Student: Which surface of the target does this minibinder cover?

The target is ribosome-binding factor A from Chloroflexota: MNRRLDRINFTIRKILGEIISTDLSDPRLSSVISVTEVSTSPDLANASVYISVFLNEQTSDDVLKALSAASGKMQKLLSGRVRIRRIPKLTFFIDSHIDDGLRMDTLISDAIASDNK

The starting binder, 68 residues long, is: SRAKMAARFALYILRRNGFEEFRRVLNQFERKSKDKRIKRLFKKANKKFAEPDEGAAEKLEEVIREVN

Modelled complex:
Amino acid sequence: MNRRLDRINFTIRKILGEIISTDLSDPRLSSVISVTEVSTSPDLANASVYISVFLNEQTSDDVLKALSAASGKMQKLLSGRVRIRRIPKLTFFIDSHIDDGLRMDTLISDAIASDNK
Amino acid sequence: SRAKMAARFALYILRRNGFEEFRRVLNQFERKSKDKRIKRLFKKANKKFAEPDEGAAEKLEEVIREVN
């Protein structure tokens, strides 16, 4: 059972990564975006989509709003590229793992700068 | 620096989701970034990683050290 959902999650992650990179032209999506994880419910009704974003001018909230606004288009594109019984409703979240790593790097840099005073 | 953080982001994606997703991120940085240093870095990276390479992770770590 988990193997089937794992394959579905992997396939959706890959296809959404393609769609976000190439098929969406919303100017709020000008940041670098990667789909890092997808978690689909067993009944295929819903999928939680986790994204990592390297922001340029937008906030993470701006990016999430743009993705939510485009979710219907992404579902339509998914239906043309994947053969699953049901195309899930997409909900987007920020993947905080990359932020934790970047934050640690910043703290180290700040400590070094303080030593110079 | 922003360039160092961009390289770390790309490395995270490589480690998390593999070479195909990594290439997609490199392409986005080169294409989308307004920062000239980031664009130059990822233009160089895209040339180095145009083909799958056993040393891809090592080469990226070397690039990260260069932006320090």
């Amino acid at each position: 059972m988990n193997r089937r959902l794992d394959r579905i999650n992997f396939t959706i992650r890959k296809i959404l990564g393609e769609i976000i990179s190439t098929d969406l032209s919303d100017p709020r999506l000008s940041s670098v975006i990667s789909v890092t994880e997808v978690s689909t419910s067993p009944d295929l009704a819903n999928a939680s989509v986790y994204i990592s974003v390297f922001l340029n001018e937008q906030t993470s909230d701006d990016v999430l709003k743009a993705l939510s606004a485009a979710s219907g288009k992404m579902q339509k594109l998914l239906s043309g590229r994947v053969r699953i019984r049901r195309i899930p409703k997409l909900t987007f979240f920020i993947d905080s793992h990359i932020d934790d790593g970047l934050r640690m790097d910043t703290l180290i840099s700040d400590a070094i700068a303080s030593d110079n005073k | 620096s922003r360039a160092k953080m961009a390289a770390r982001f790309a490395l995270y994606i490589l480690r998390r989701n593999g070479f195909e997703e990594f290439r997609r991120v490199l392409n986005q940085f080169e294409r989308k970034s307004k920062d000239k240093r980031i664009k130059r870095l990822f233009k160089k990276a895209n040339k180095k990683f145009a083909e799958p390479d056993e040393g891809a992770a090592e080469k990226l770590e070397e690039v990260i050290r260069e932006v320090n």

Tutor: It covers part of a beta sheet and the neighboring loops and helices. The binder's first helix lies across the target's Phe54 and Ile98 and reaches the acidic Glu37 and Asp95. Its second helix runs past the target's Lys14, Glu18, Ser21 and Val32. All structures here are computed, and so is every judgment of whether a mutation helps, harms or preserves binding; nothing is measured. Each design is compared with its parent, the best design up to that point.

Student: With arginine in place of the binder's Ala6, is predicted binding increased, decreased or unchanged?

Tutor: Essentially unchanged, so the parent stays. Ala6, in the first helix, rests against the target's Phe54, and arginine does too. Meanwhile, the binder's Arg2 loses its contact with that ring and its hydrogen bond to the backbone of the target's Leu55, at no evident net cost.

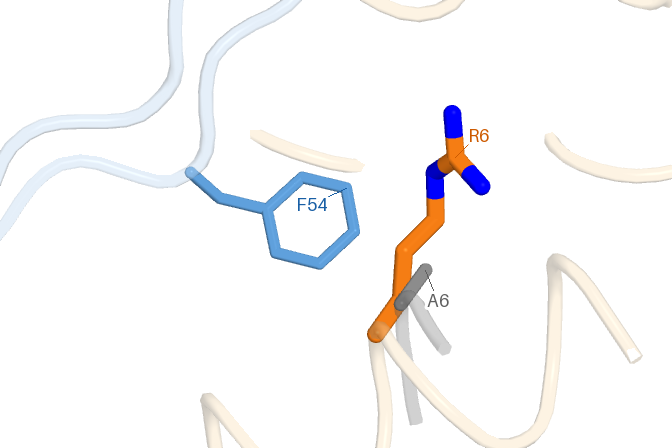
Arginine in place of Ala6 beside the target's Phe54, with the old binder laid onto the new pose, the old side chain gray, the new one orange and target residues blue. Each close-up shows one of several predicted models, with close polar atoms joined by dashes; the text goes by what most predictions agree on, which may be fewer bonds.

Student: What does leucine in place of Ala6 do to binding?

Tutor: It weakens predicted binding and is dropped. Leucine still touches the target's Phe54, and the binder's Arg2 again loses its hydrogen bond. That loss was tolerated with arginine at position 6, so the contacts don't explain the difference. Perhaps branched leucine fits less easily than small alanine or flexible arginine.

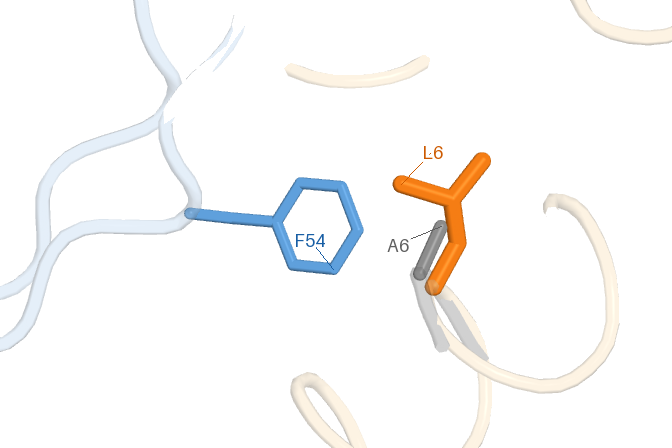
Leucine in place of Ala6, with the target's Phe54.

Student: Is the design with asparagine in place of Arg2 expected to be affinity-enhancing, affinity-reducing or neutral?

Tutor: Neutral in the prediction, so Arg2 stays. Shorter asparagine only grazes the target's Phe54 and makes no hydrogen bond to Leu55. The binder's Arg24 also loses its salt bridge to the target's Glu18. These contacts appear dispensable.

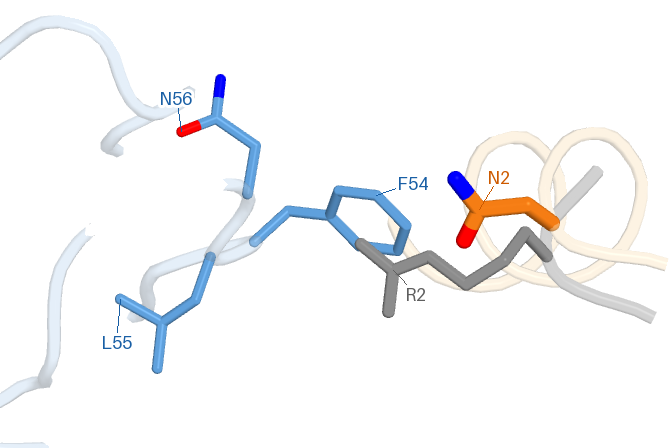
Asparagine in place of Arg2, with the target's Phe54, Leu55 and Asn56.

Student: Verdict on alanine in place of Arg23?

Tutor: Neutral for modelled binding, and the parent stands. This position in the binder's second helix has no lasting contact with the target as either residue.

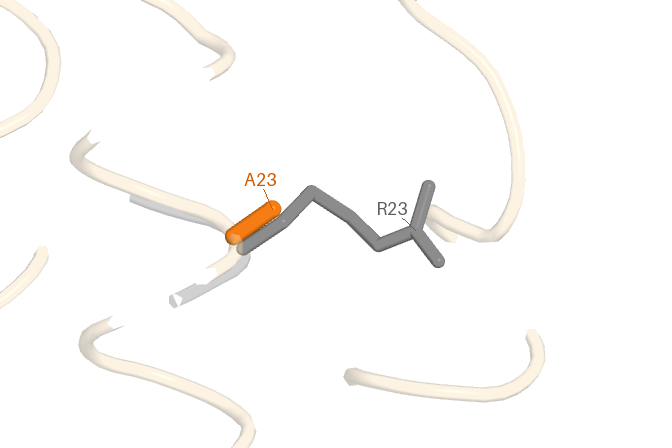
Alanine in place of Arg23, with no target residue near enough to draw.

Student: Phenylalanine in place of Arg24: keep or toss?

Tutor: Keep; predicted binding improves, and this becomes the parent. Arg24, in the second helix, lay against the target's Glu18 and formed a salt bridge with it, whereas phenylalanine has no steady partner in this model. Elsewhere, the binder's Glu21 gains a salt bridge to the target's Arg13, while the binder's Asn17 loses its hydrogen bond to that arginine. The benefit may be indirect, coming from the new charge pairing.

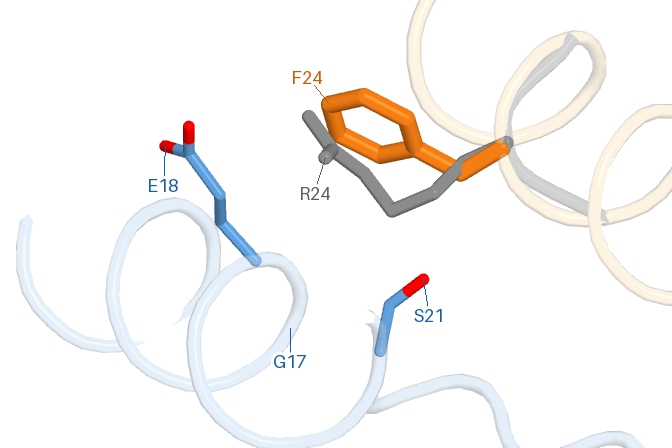
Phenylalanine in place of Arg24, with the target's Gly17, Glu18 and Ser21.

Student: On this parent, does alanine in place of Arg23 raise, lower or preserve binding?

Tutor: It lowers predicted binding, so Arg23 stays. The position still makes no steady target contact. However, the binder's Gln28 comes away from the target's Ser21, and its Lys32 loses a hydrogen bond to the backbone of the target's Leu29, although its Glu21 gains one to the target's Ser34. The second helix may sit differently. A mutation that is harmless in one parent can be costly in another.

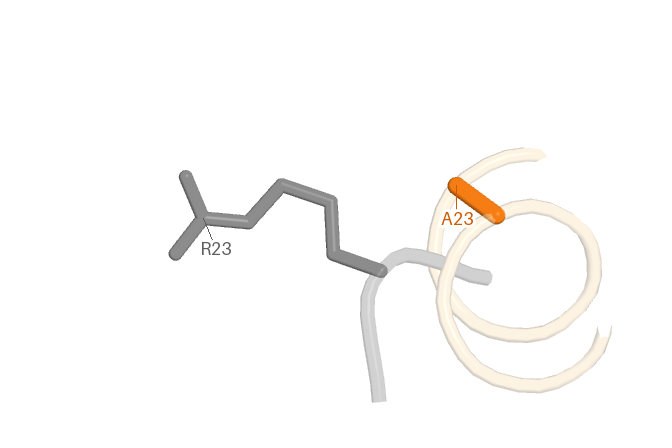
Alanine in place of Arg23 beside Phe24, with no target residue in drawing range.

Student: What does glutamate in place of Tyr12 do?

Tutor: It weakens modelled binding and is discarded. Tyr12, in the first helix, hydrogen-bonds to the target's Asp95 and leans on Ile98. Glutamate still touches Ile98 but loses the hydrogen bond, and its negative charge probably sits poorly near an aspartate. The salt bridges from the binder's Arg16 to the target's Glu37 and from the binder's Glu21 to the target's Arg13 also go. New contacts from the binder's Ile13 and Arg16 to Ile98 apparently don't compensate.

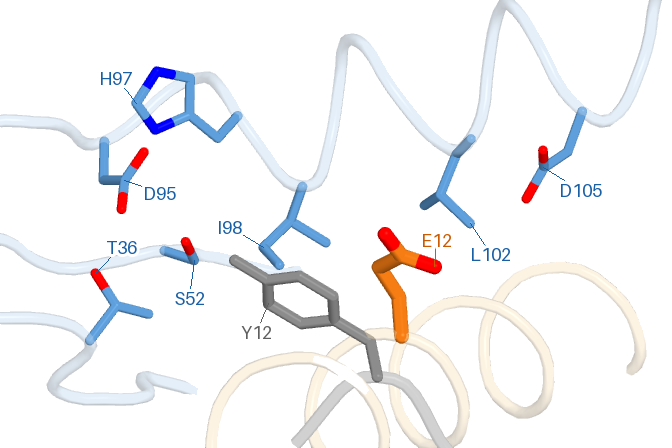
Glutamate in place of Tyr12, with target residues including Asp95, His97 and Ile98.

Student: How would you classify the design with proline in place of Lys36?

Tutor: Neutral for predicted affinity, and it isn't carried forward. This position in the binder's third helix has no steady target contact before or after. Proline can disturb a helix and its adjoining loop, which may be why the binder's nearby Lys34 loses a salt bridge to the target's Glu57.

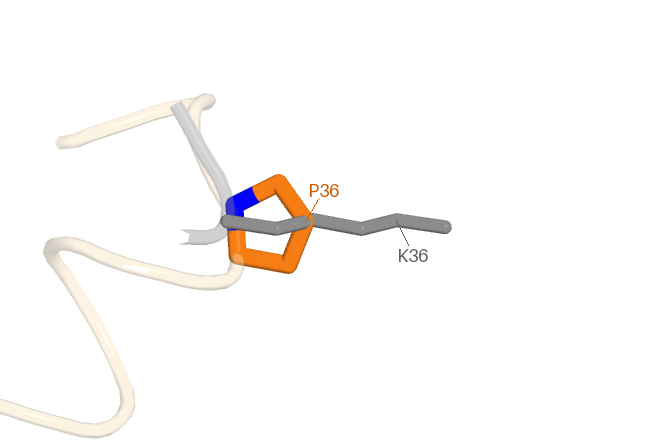
Proline in place of Lys36, with no target residue close enough to show.

Student: And the verdict on glutamate in place of Gln28?

Tutor: Beneficial for predicted binding, making this the new parent. Gln28, in the second helix, touched the target's Ser21 and Val32 and hydrogen-bonded to the backbone of Ile33. Glutamate gives up the backbone bond, stays against Val32 and hydrogen-bonds to Ser21, whose hydroxyl is a natural partner for a carboxylate. The binder also gains a salt bridge from Arg8 to the target's Asp105, a hydrogen bond from Glu21 to the target's Ser34, and contact between Lys32 and the target's Val32. Together, these suggest better seating of both helices.

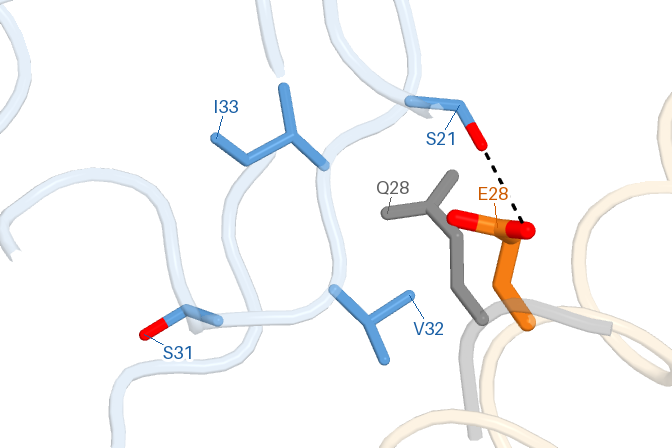
Glutamate in place of Gln28, with the target's Ser21, Ser31, Val32 and Ile33.

Student: Keep or toss leucine in place of Arg8?

Tutor: Toss; computed binding worsens. From the first helix, Arg8 lies along the target's Leu102 and Asp105 and pairs with the aspartate's charge. Leucine touches the target's Ile108 instead, and the binder's Glu21 loses its bond to the target's Ser34. A hydrophobic contact seems a poor trade for a side chain offering both reach and positive charge.

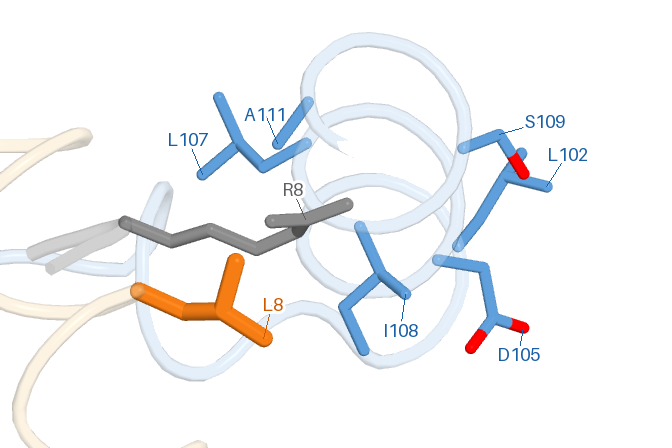
Leucine in place of Arg8, with target residues including Leu102, Asp105 and Ile108.

Student: With leucine in place of Ala45, does binding go up, go down or stay level?

Tutor: Predicted binding goes up, and this design takes over as parent. Neither residue, in the binder's third helix, has a steady target contact, so the interface offers no explanation. Leucine might fill space within the binder and steady its fold, but that is conjecture.

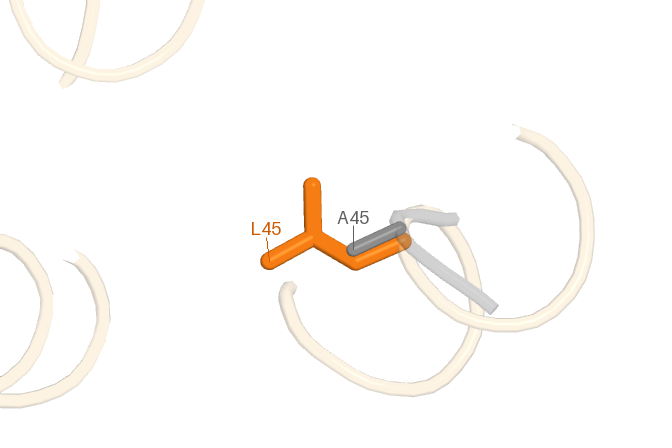
Leucine in place of Ala45, with no target residue near enough to draw.

Student: What does serine in place of Arg2 do to binding?

Tutor: Nothing notable; predicted binding holds steady, and the parent is retained. Like asparagine, serine merely brushes the target's Phe54 and lacks the bond to the Leu55 backbone. Again, arginine's reach appears optional here.

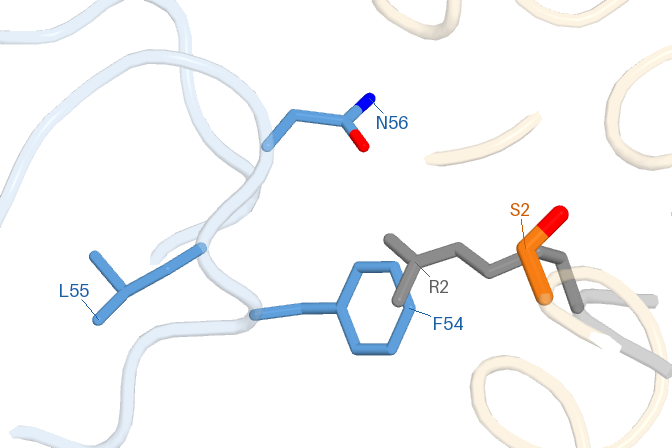
Serine in place of Arg2, with the target's Phe54, Leu55 and Asn56.

Student: Would tryptophan in place of Glu28 enhance affinity, reduce it or leave it alone?

Tutor: It is predicted to reduce affinity, so Glu28 stays. The large ring spreads over the target's Ser30, Ser31 and Val32 but loses the hydrogen bond to Ser21. A few contacts appear elsewhere, yet the binder's Arg8 and Arg16 lose their salt bridges to the target's Asp105 and Asp95, and its Glu21 releases the target's Ser34. The bulk probably shifts the binder away from its polar partners.

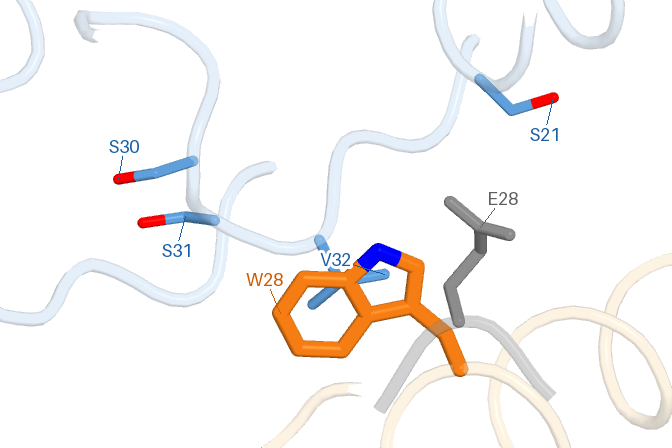
Tryptophan in place of Glu28, with the target's Ser21, Ser30, Ser31 and Val32.

Student: Your verdict on phenylalanine in place of Ile13?

Tutor: Strongly detrimental to predicted binding, and it is rejected. The binder's Ile13, in the first helix, sits against Ser34 on the target's sheet. Phenylalanine also reaches the target's Thr36, Ser52 and Ile98, but the binder's Arg16 loses its salt bridge to the target's Asp95. The ring may be too large for this space, so touching more residues need not mean fitting better.

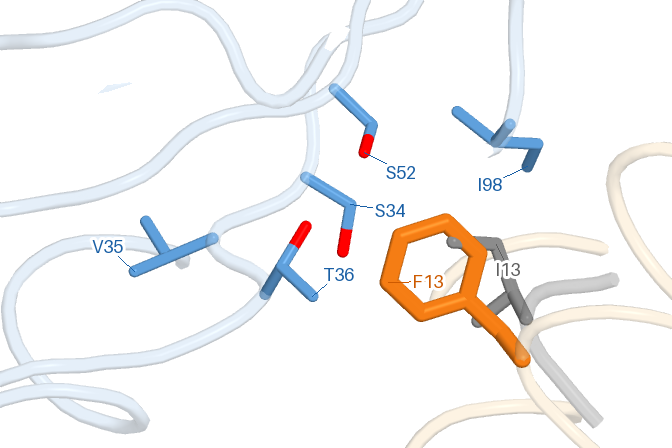
Phenylalanine in place of Ile13, with the target's Ser34, Val35, Thr36, Ser52 and Ile98.

Student: Asparagine in place of Arg2, now on the current parent: keep or toss?

Tutor: Either, since modelled binding is about the same; the parent keeps arginine. Asparagine again gives up the bond to the target's Leu55 and most of the contact with Phe54. The binder's Lys32 also slips off the target's Val32, with no apparent penalty.

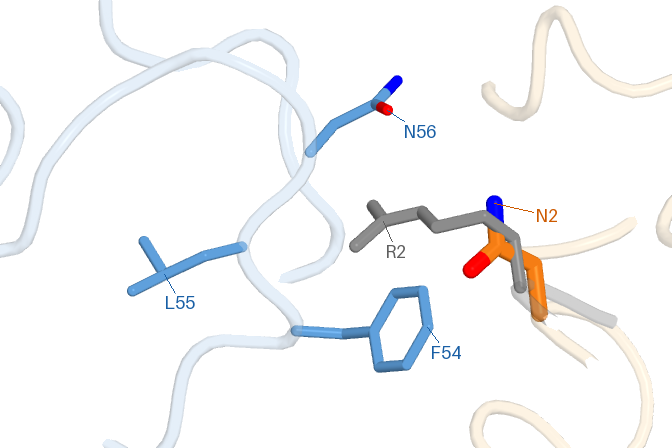
Asparagine in place of Arg2, shown with the target's Phe54, Leu55 and Asn56.

Student: Is binding increased, decreased or unchanged with glutamine in place of Glu20?

Tutor: About unchanged in the prediction, so Glu20 remains. Its salt bridge from the second helix to the target's Lys14 becomes a hydrogen bond. A neutral polar partner seems sufficient for that lysine.

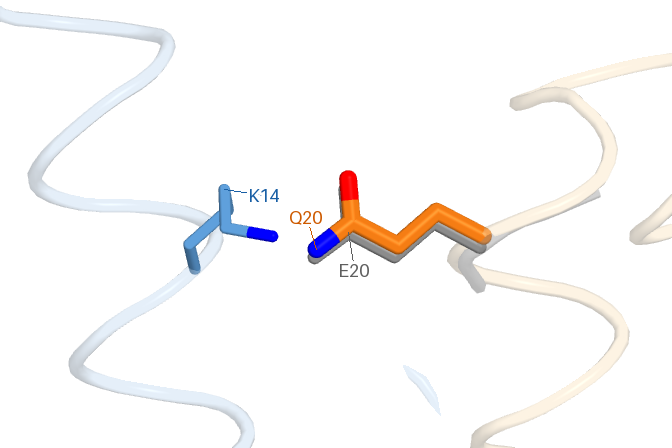
Glutamine in place of Glu20, with the target's Lys14.

Student: Which design comes out best overall?

Tutor: The one carrying phenylalanine in place of Arg24, glutamate in place of Gln28 and leucine in place of Ala45. Its predicted binding is far better than the starting binder's, and its interface is modelled with confidence. In this complex, Phe24 does rest against the target's Ser21.

Its sequence is: SRAKMAARFALYILRRNGFEEFRFVLNEFERKSKDKRIKRLFKKLNKKFAEPDEGAAEKLEEVIREVN

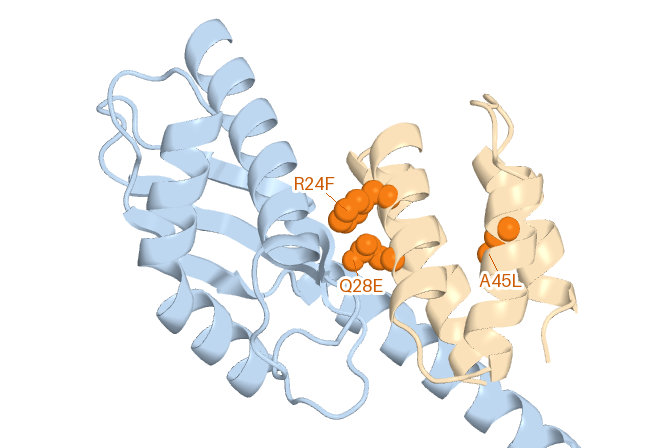
The whole final complex, with the target pale blue, the binder pale orange and the side chains that differ from the start as orange spheres.

Student: So what does this target want from a binder?

Tutor: The predictions favor hydrophobic cover for the target's Phe54, Ile98 and Val32, ringed by matched polar groups. The binder's Met5, Phe9 and Phe29 supply much of that cover, though none was varied. Along the first helix, the favored pattern is alanine at 6, where arginine is also tolerated, and moderately sized isoleucine at 13. Arg8 faces the target's Asp105, Tyr12 donates a hydrogen bond to Asp95, and the unvaried Arg16 pairs with Glu37 and Asp95.

On the second helix, the models favor Phe24 with Arg23 retained, and glutamate at 28 to meet the target's Ser21. The binder's Glu21 pairs with the target's Arg13, while position 20 can offer either glutamate or glutamine to the target's Lys14. Leucine is preferred at 45, away from the interface, and position 2 accepts smaller polar residues.

The predictions argue against leucine at 6 or 8, an acid at 12, and large rings at 13 or 28, where extra contact comes with the loss of salt bridges to the target's acidic patch.